Target, a MoaD/ThiS family protein from Saprospiraceae: MITIFIPTPLRRFTSDKSSVIVAARNVTEAIRQLITSHPSLSPYIYDESELIRKHVRIYLGEEDIREKQGTDTLLKDGDELSIIPAIAGGSGLVN

Starting design, a 92-residue minibinder: SIEEYLEQFKDTFEMFKEDAAGNVKMQKAALKVMADNIDTVIANDEEGEFDEEMVEELKEFAAYFRELAKNTDDYDVFKEALEEFLEWFEQQ

Predicted complex (target, then binder):
């Protein structure tokens, strides 16, 4: 079981819960399970191509998953994911 | 605009205080996100709102936050560093 911490601005979409627990083997599955349970989060997490938005950072513990295997990063029982809003990056592609 | 950037920096600081309290891993993640935010703001400054001296100070803050996340677990040290940055940025 994986704990996903929800930042305060998004908690209105998770029934005010600070975290959601999911069963997942990688980050892709974890986010998919989160959205299945709380569909109104989708436009804030995914872009129109169903890729994670650039300004949505996902940390596995202290590590940004971009420094690991991205959304393919494997998860084990007791792992903690944090969803952290950031300022949108990218050289004129997504802003 | 500088005002919009300041609000976004403050949002990250509020998340640090509200969401990461008691969670050192999330506190360190928030520091690293603040450093990334600074890098993004510098990269997005196509209109030249920041002069060379200001850009250099921004880069120094970003490096400092990354070093703090690596070298200590102290919430108060993290909080004071973030406050110092926001106070500095508000004076610009």

The site is a patch of the target's sheet, including R57, Y59 and I84, and the loop that continues through A86 and I87. The binder's second helix lies across it. V33 sits among the sheet residues, N37 meets the loop, and K28 and D36 form salt bridges, K28 with target E62 and D36 with target R57 and R66. From the binder's first helix, Q8 and F9 touch target I87, while D19 reaches target T8 and R11.

All structures and outcomes here come from computation, not from experiments.

## Mutant 1: N37→S

N37→S is predicted to weaken binding. Serine keeps the asparagine's hydrogen bond to the backbone of target I87 and still rests against that residue. Elsewhere, binder T40 loses I87, and binder M15 moves from target I84 to P9 and P85. The contacts offer no clear cause, and the starting design remains the current lead.

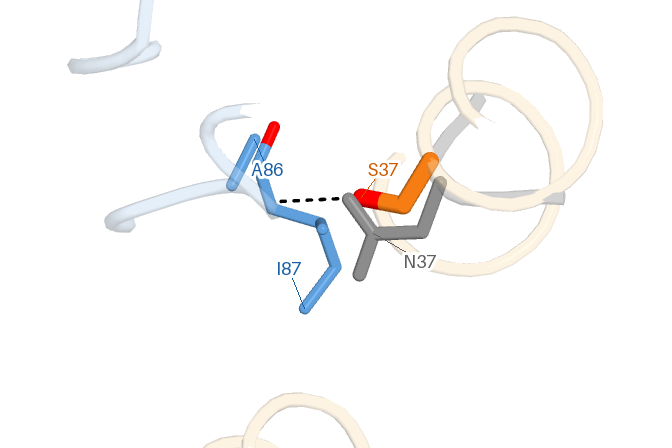
N37→S beside target A86 and I87, with the old side chain gray, the new one orange and target residues blue. In every panel, a dashed line is a polar contact in that particular model; only those that persist from model to model count as bonds in the text.

## Mutant 2: K25→E + V41→E

K25→E + V41→E scores far below the current lead, and the complex can no longer be modelled reliably. Binder K25 lies against target G61 and E62, and V41 grazes target I87. One new carboxylate could be repelled by E62 and the other poorly suited to a hydrophobic neighbor, but their effects can't be separated.

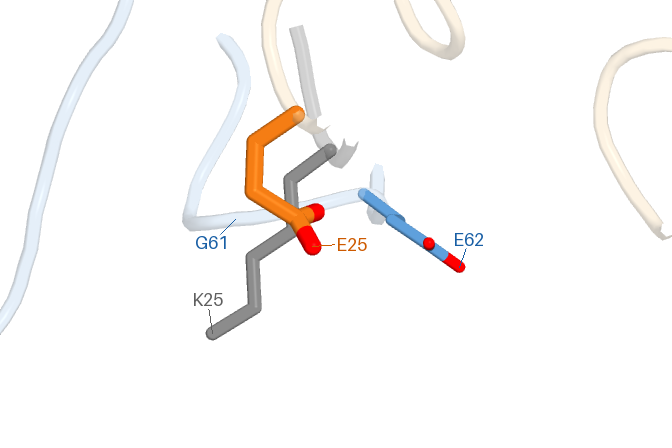
K25→E with target G61 and E62.

## Mutant 3: N37→D

N37→D makes a poorer predicted binder. Aspartate keeps the contacts with target I87, adding packing against A86 and a hydrogen bond to the A88 backbone. Binder T40 again loses I87. Partly burying a charge may cost more than the new contacts repay.

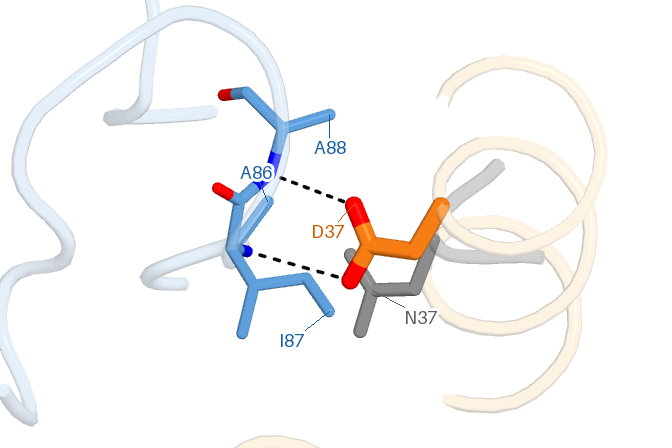
N37→D with target A86, I87 and A88.

## Mutant 4: Q8→Y + K28→E + K32→L

Q8→Y + K28→E + K32→L is predicted to diminish binding sharply, leaving no trustworthy structure. In the current lead, Q8 touches target I87, K28 pairs with target E62, and K32 lies along target Y59 while hydrogen bonding to the E62 backbone. Glutamate would turn the attraction to E62 into repulsion, and leucine has no side-chain donor. Either may matter, as may the bulkier tyrosine.

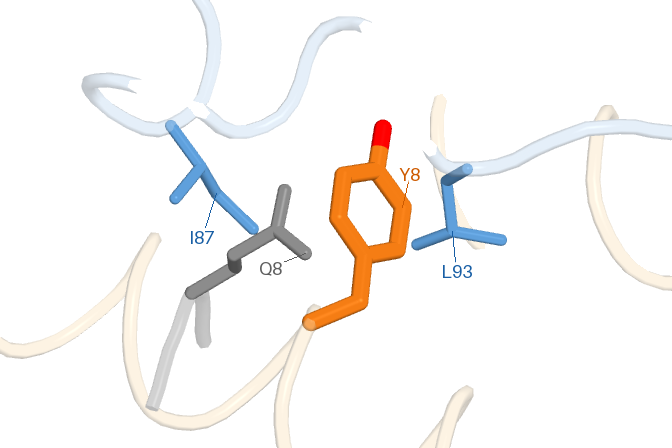
Q8→Y with target I87 and L93.

## Mutant 5: F9→L + D36→Q + N37→S

With F9→L + D36→Q + N37→S, predicted binding falls steeply and the binder's placement becomes uncertain. Binder F9 and N37 both shrink beside target I87, and neutral glutamine cannot reproduce D36's salt bridges to target R57 and R66. Serine alone does less harm, so at least one of the other mutations probably contributes.

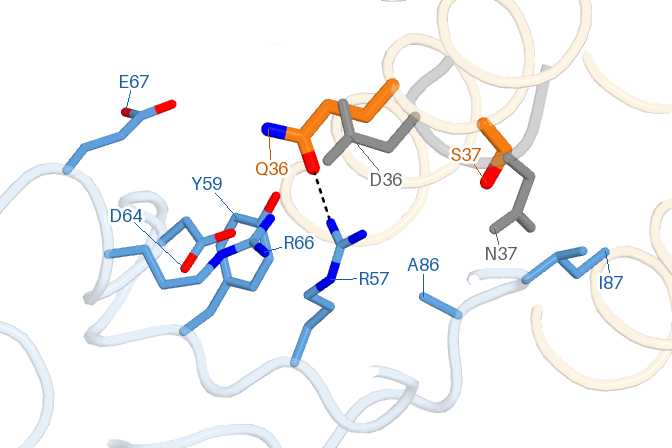
D36→Q and N37→S with target R57, R66, I87 and their neighbors.

## Mutant 6: F16→H

F16→H is predicted to strengthen binding and becomes the current lead. This first-helix phenylalanine makes no consistent target contact, and histidine only brushes target I84. Binder M15 shifts from I84 to target P9 and P85, but it does so in mutant 1 too, so that is not a sufficient explanation. A smaller, more polar ring may simply suit this spot.

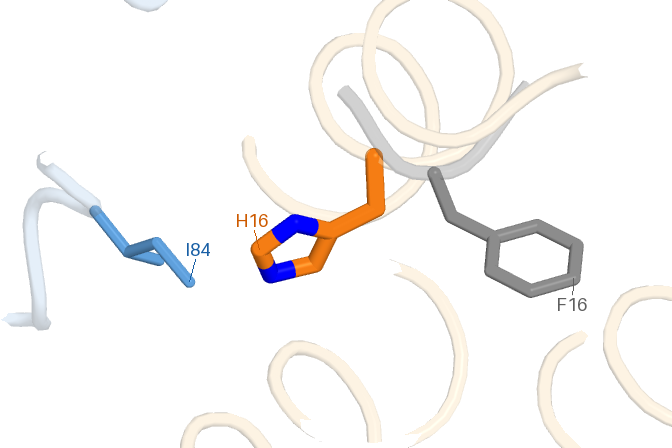
F16→H with target I84.

## Mutant 7: A30→Y + V33→F

A30→Y + V33→F scores far below the current lead, with no dependable model of the complex. Binder A30 has no regular target contact, but V33 nestles among target R57, Y59, I84 and A86. Adding aromatic rings to this face could hold the helix away from the sheet.

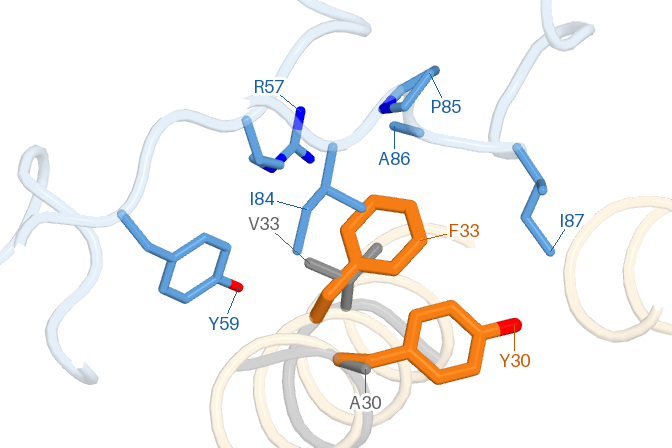
A30→Y and V33→F with target R57, Y59, I84 and A86.

## Mutant 8: E46→P

E46→P leaves predicted binding about the same and is not kept. Neither glutamate nor proline engages the target from this binder loop, which apparently tolerates the stiffer residue. Binder K25 loses its contact with target E62 at no evident cost.

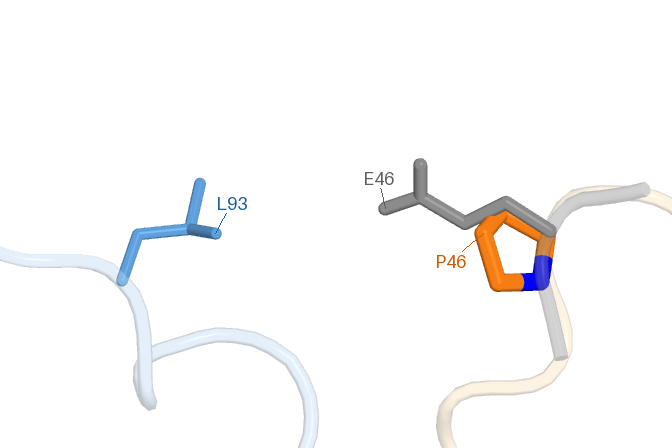
E46→P with target L93.

## Mutant 9: H16→F + N37→D + T40→S

H16→F + N37→D + T40→S is a much poorer predicted binder, with no convincing bound structure. It undoes the favorable histidine and repeats the aspartate that scored lower beside target A86 and I87. It also trims binder T40, which skims target I87, A88 and G89. The penalties may accumulate, though serine's share is unknown.

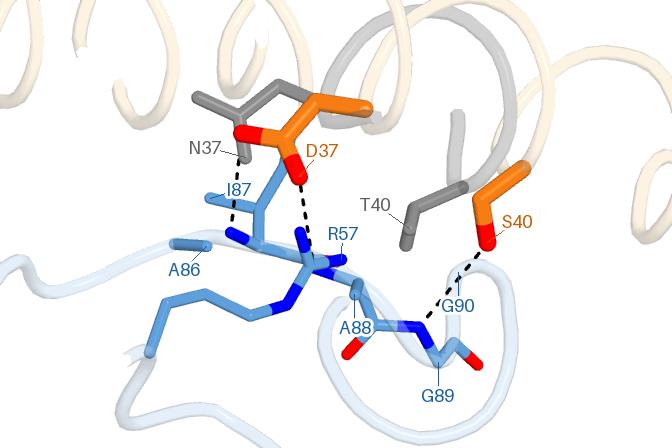
N37→D and T40→S with target A86, I87, A88 and G89.

## Mutant 10: E18→K + T40→K + E46→D

E18→K + T40→K + E46→D is predicted to weaken binding greatly, and the docking becomes unreliable. Binder E18 lies at the fringe near target T8 and R11, and E46 is outside the interface. A long, charged lysine replacing T40 might crowd the target's I87–G89 loop, but such light contacts don't establish a cause.

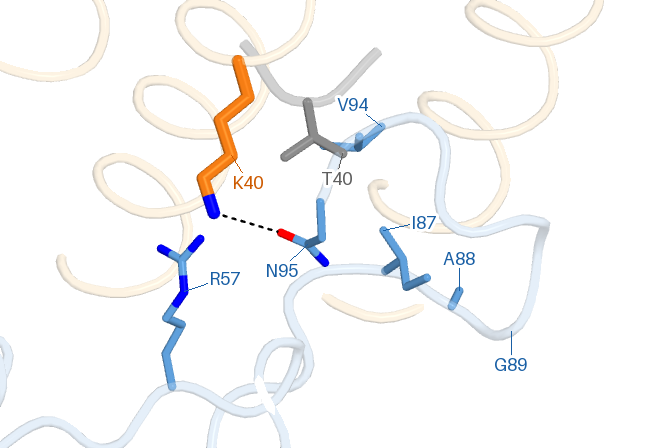
T40→K with target I87, A88, G89 and their neighbors.

## Mutant 11: F9→Y + V33→F

F9→Y + V33→F also scores far lower and yields no credible complex. Tyrosine adds a hydroxyl to the binder ring that touches target I87. V33→F now appears in a second heavy loss with a different partner, which suggests limited room between target Y59 and I84 without isolating the effect.

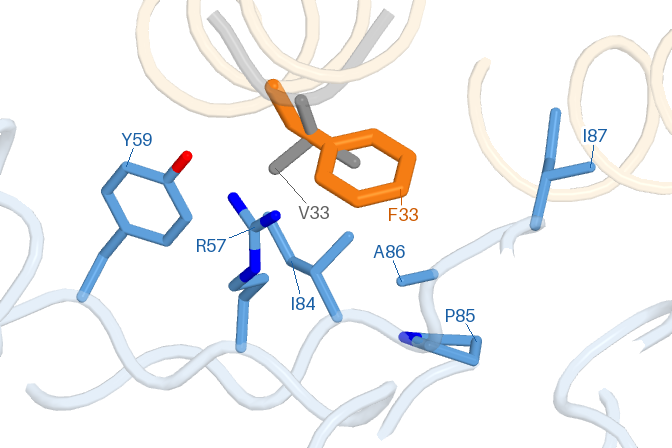
V33→F with target R57, Y59, I84 and A86.

## Mutant 12: V33→W + D36→W

Predicted binding drops drastically with V33→W + D36→W, and the binder cannot be placed with confidence. One tryptophan takes the valine's seat on the target sheet, and the other removes the charge that pairs with target R57 and R66. Crowding and lost salt bridges are both plausible causes.

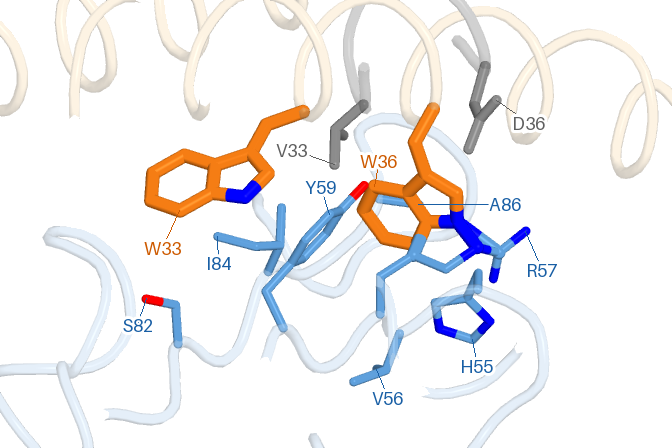
V33→W and D36→W with target R57, Y59, I84 and A86.

## Mutant 13: Y5→K + E18→R

Y5→K + E18→R is predicted to boost binding and takes over as the current lead. Binder position 5 stays clear of the target. At position 18, glutamate grazes target T8 and R11, whereas arginine grazes only T8. These contacts don't explain the gain. Both mutations make the first helix more positive, which might matter indirectly.

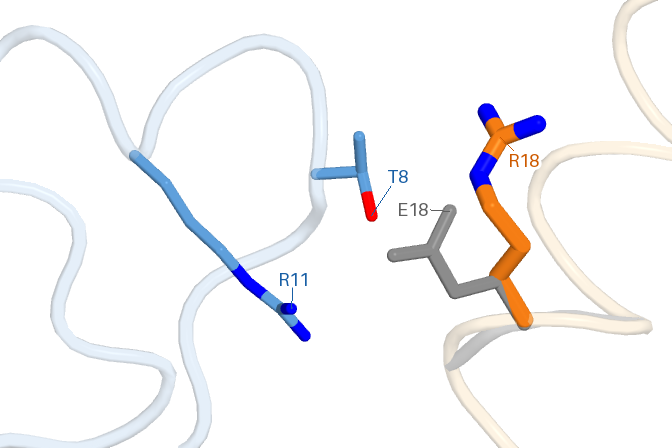
E18→R with target T8 and R11.

## Mutant 14: K25→L + N44→Q

K25→L + N44→Q scores well below the current lead, a large loss. Leucine keeps the lysine's contact with target G61 and adds target E80. Glutamine keeps the asparagine's contact with target G89 and adds a hydrogen bond to the A88 backbone. Despite these additions, exchanging a positive charge for a hydrocarbon near target E62 and E80 may be costly.

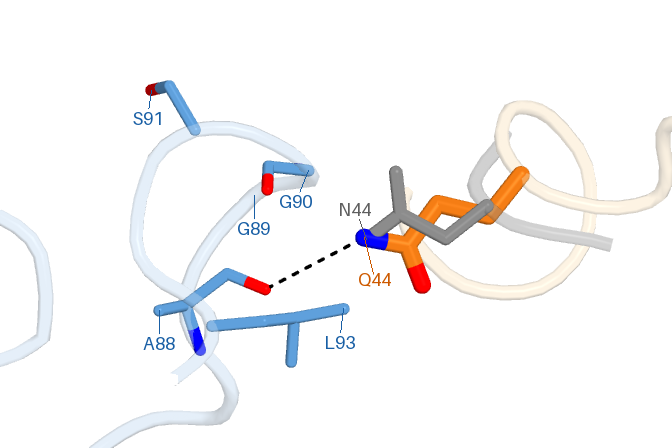
N44→Q with target A88, G89 and their neighbors.

## Mutant 15: R18→E + N37→D + N44→G

R18→E + N37→D + N44→G is predicted to diminish binding. The restored E18 still brushes target T8, and D37 adds target A86 to its I87 contacts. Glycine gives up target G89, and binder K28 loses its salt bridge to target E62. The result fits aspartate's earlier showing, but any of the mutations could contribute.

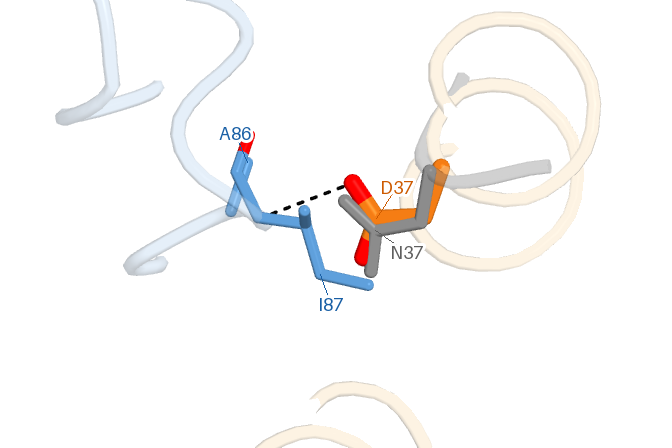
N37→D with target A86 and I87.

## Mutant 16: Q8→L

Q8→L makes little difference to predicted binding, so the current lead stands. Both side chains rest on target I87. Leucine is the more natural partner for an isoleucine, yet the swap brings no new contact.

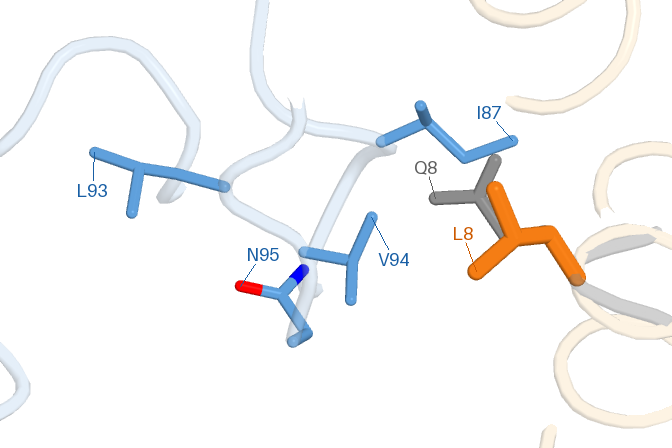
Q8→L with target I87, L93, V94 and N95.

## Mutant 17: R18→I + N37→F

R18→I + N37→F gives a far poorer predicted binder. Isoleucine grazes target T8 as arginine does. Phenylalanine still touches target I87 but loses the backbone hydrogen bond. Binder F9 and N44 lose the target loop, while binder D11, T12 and M15 pick up A88 or G89 on it. The large ring may be pushing that loop out of place.

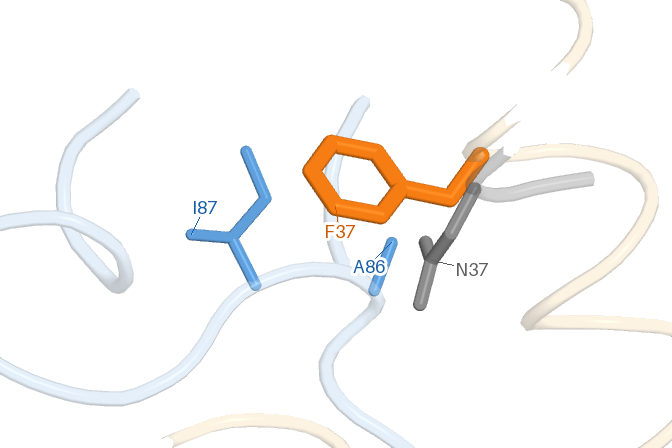
N37→F with target A86 and I87.

## Mutant 18: Q8→L + N37→S + Y64→K

Q8→L + N37→S + Y64→K is predicted to strengthen binding greatly and becomes the current lead. L8 and S37 preserve their predecessors' contacts with target I87, and position 64, in the binder's third helix, stays off the target. Binder T12 now meets I87, and H16 settles against target I84 and hydrogen bonds to the P85 backbone, although binder K28 loses its salt bridge.

Alone, leucine was neutral and serine scored lower in the starting design, while Y64→K is never tried separately. The gain may come from a closer fit of the first helix, but no single mutation can claim it.

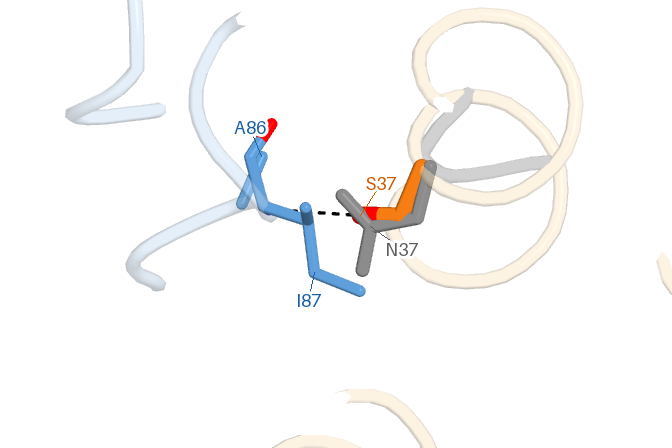
N37→S with target A86 and I87.

## What the target wants

The best design is mutant 18, which carries Y5→K + Q8→L + F16→H + E18→R + N37→S + Y64→K: SIEEKLELFKDTFEMHKRDAAGNVKMQKAALKVMADSIDTVIANDEEGEFDEEMVEELKEFAAKFRELAKNTDDYDVFKEALEEFLEWFEQQ

It scores far above the start, and its interface is modelled with confidence.

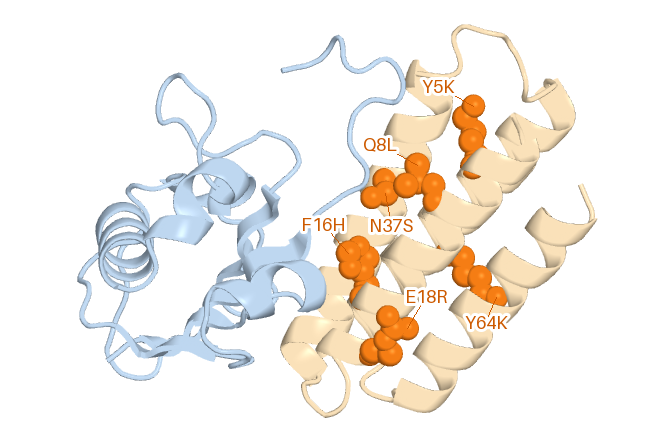
The final complex, with the target pale blue, the binder pale orange and side chains that differ from the start as orange spheres.

The predictions favor a largely hydrophobic cradle for target I87, built here from binder L8, F9, T12, F13 and V41. Beside it, binder position 37 suits a small, neutral residue that can hydrogen bond to the target backbone, with the choice of asparagine or serine apparently depending on its surroundings. Histidine is preferred to phenylalanine at binder position 16, facing target I84 and P85.

On the sheet, the models favor keeping a compact hydrophobic residue at binder position 33, with A29 and K32 against target Y59. Complementary charges surround this center: binder D19 meets target R11, D36 meets target R57 and R66, and K25 and K28 lie near target E62.

The predictions argue against aromatic bulk at binder positions 33 and 37, aspartate at 37, and removing or reversing those flanking charges, though most of this evidence comes from combined mutations. Extra contacts alone are a poor guide to predicted binding.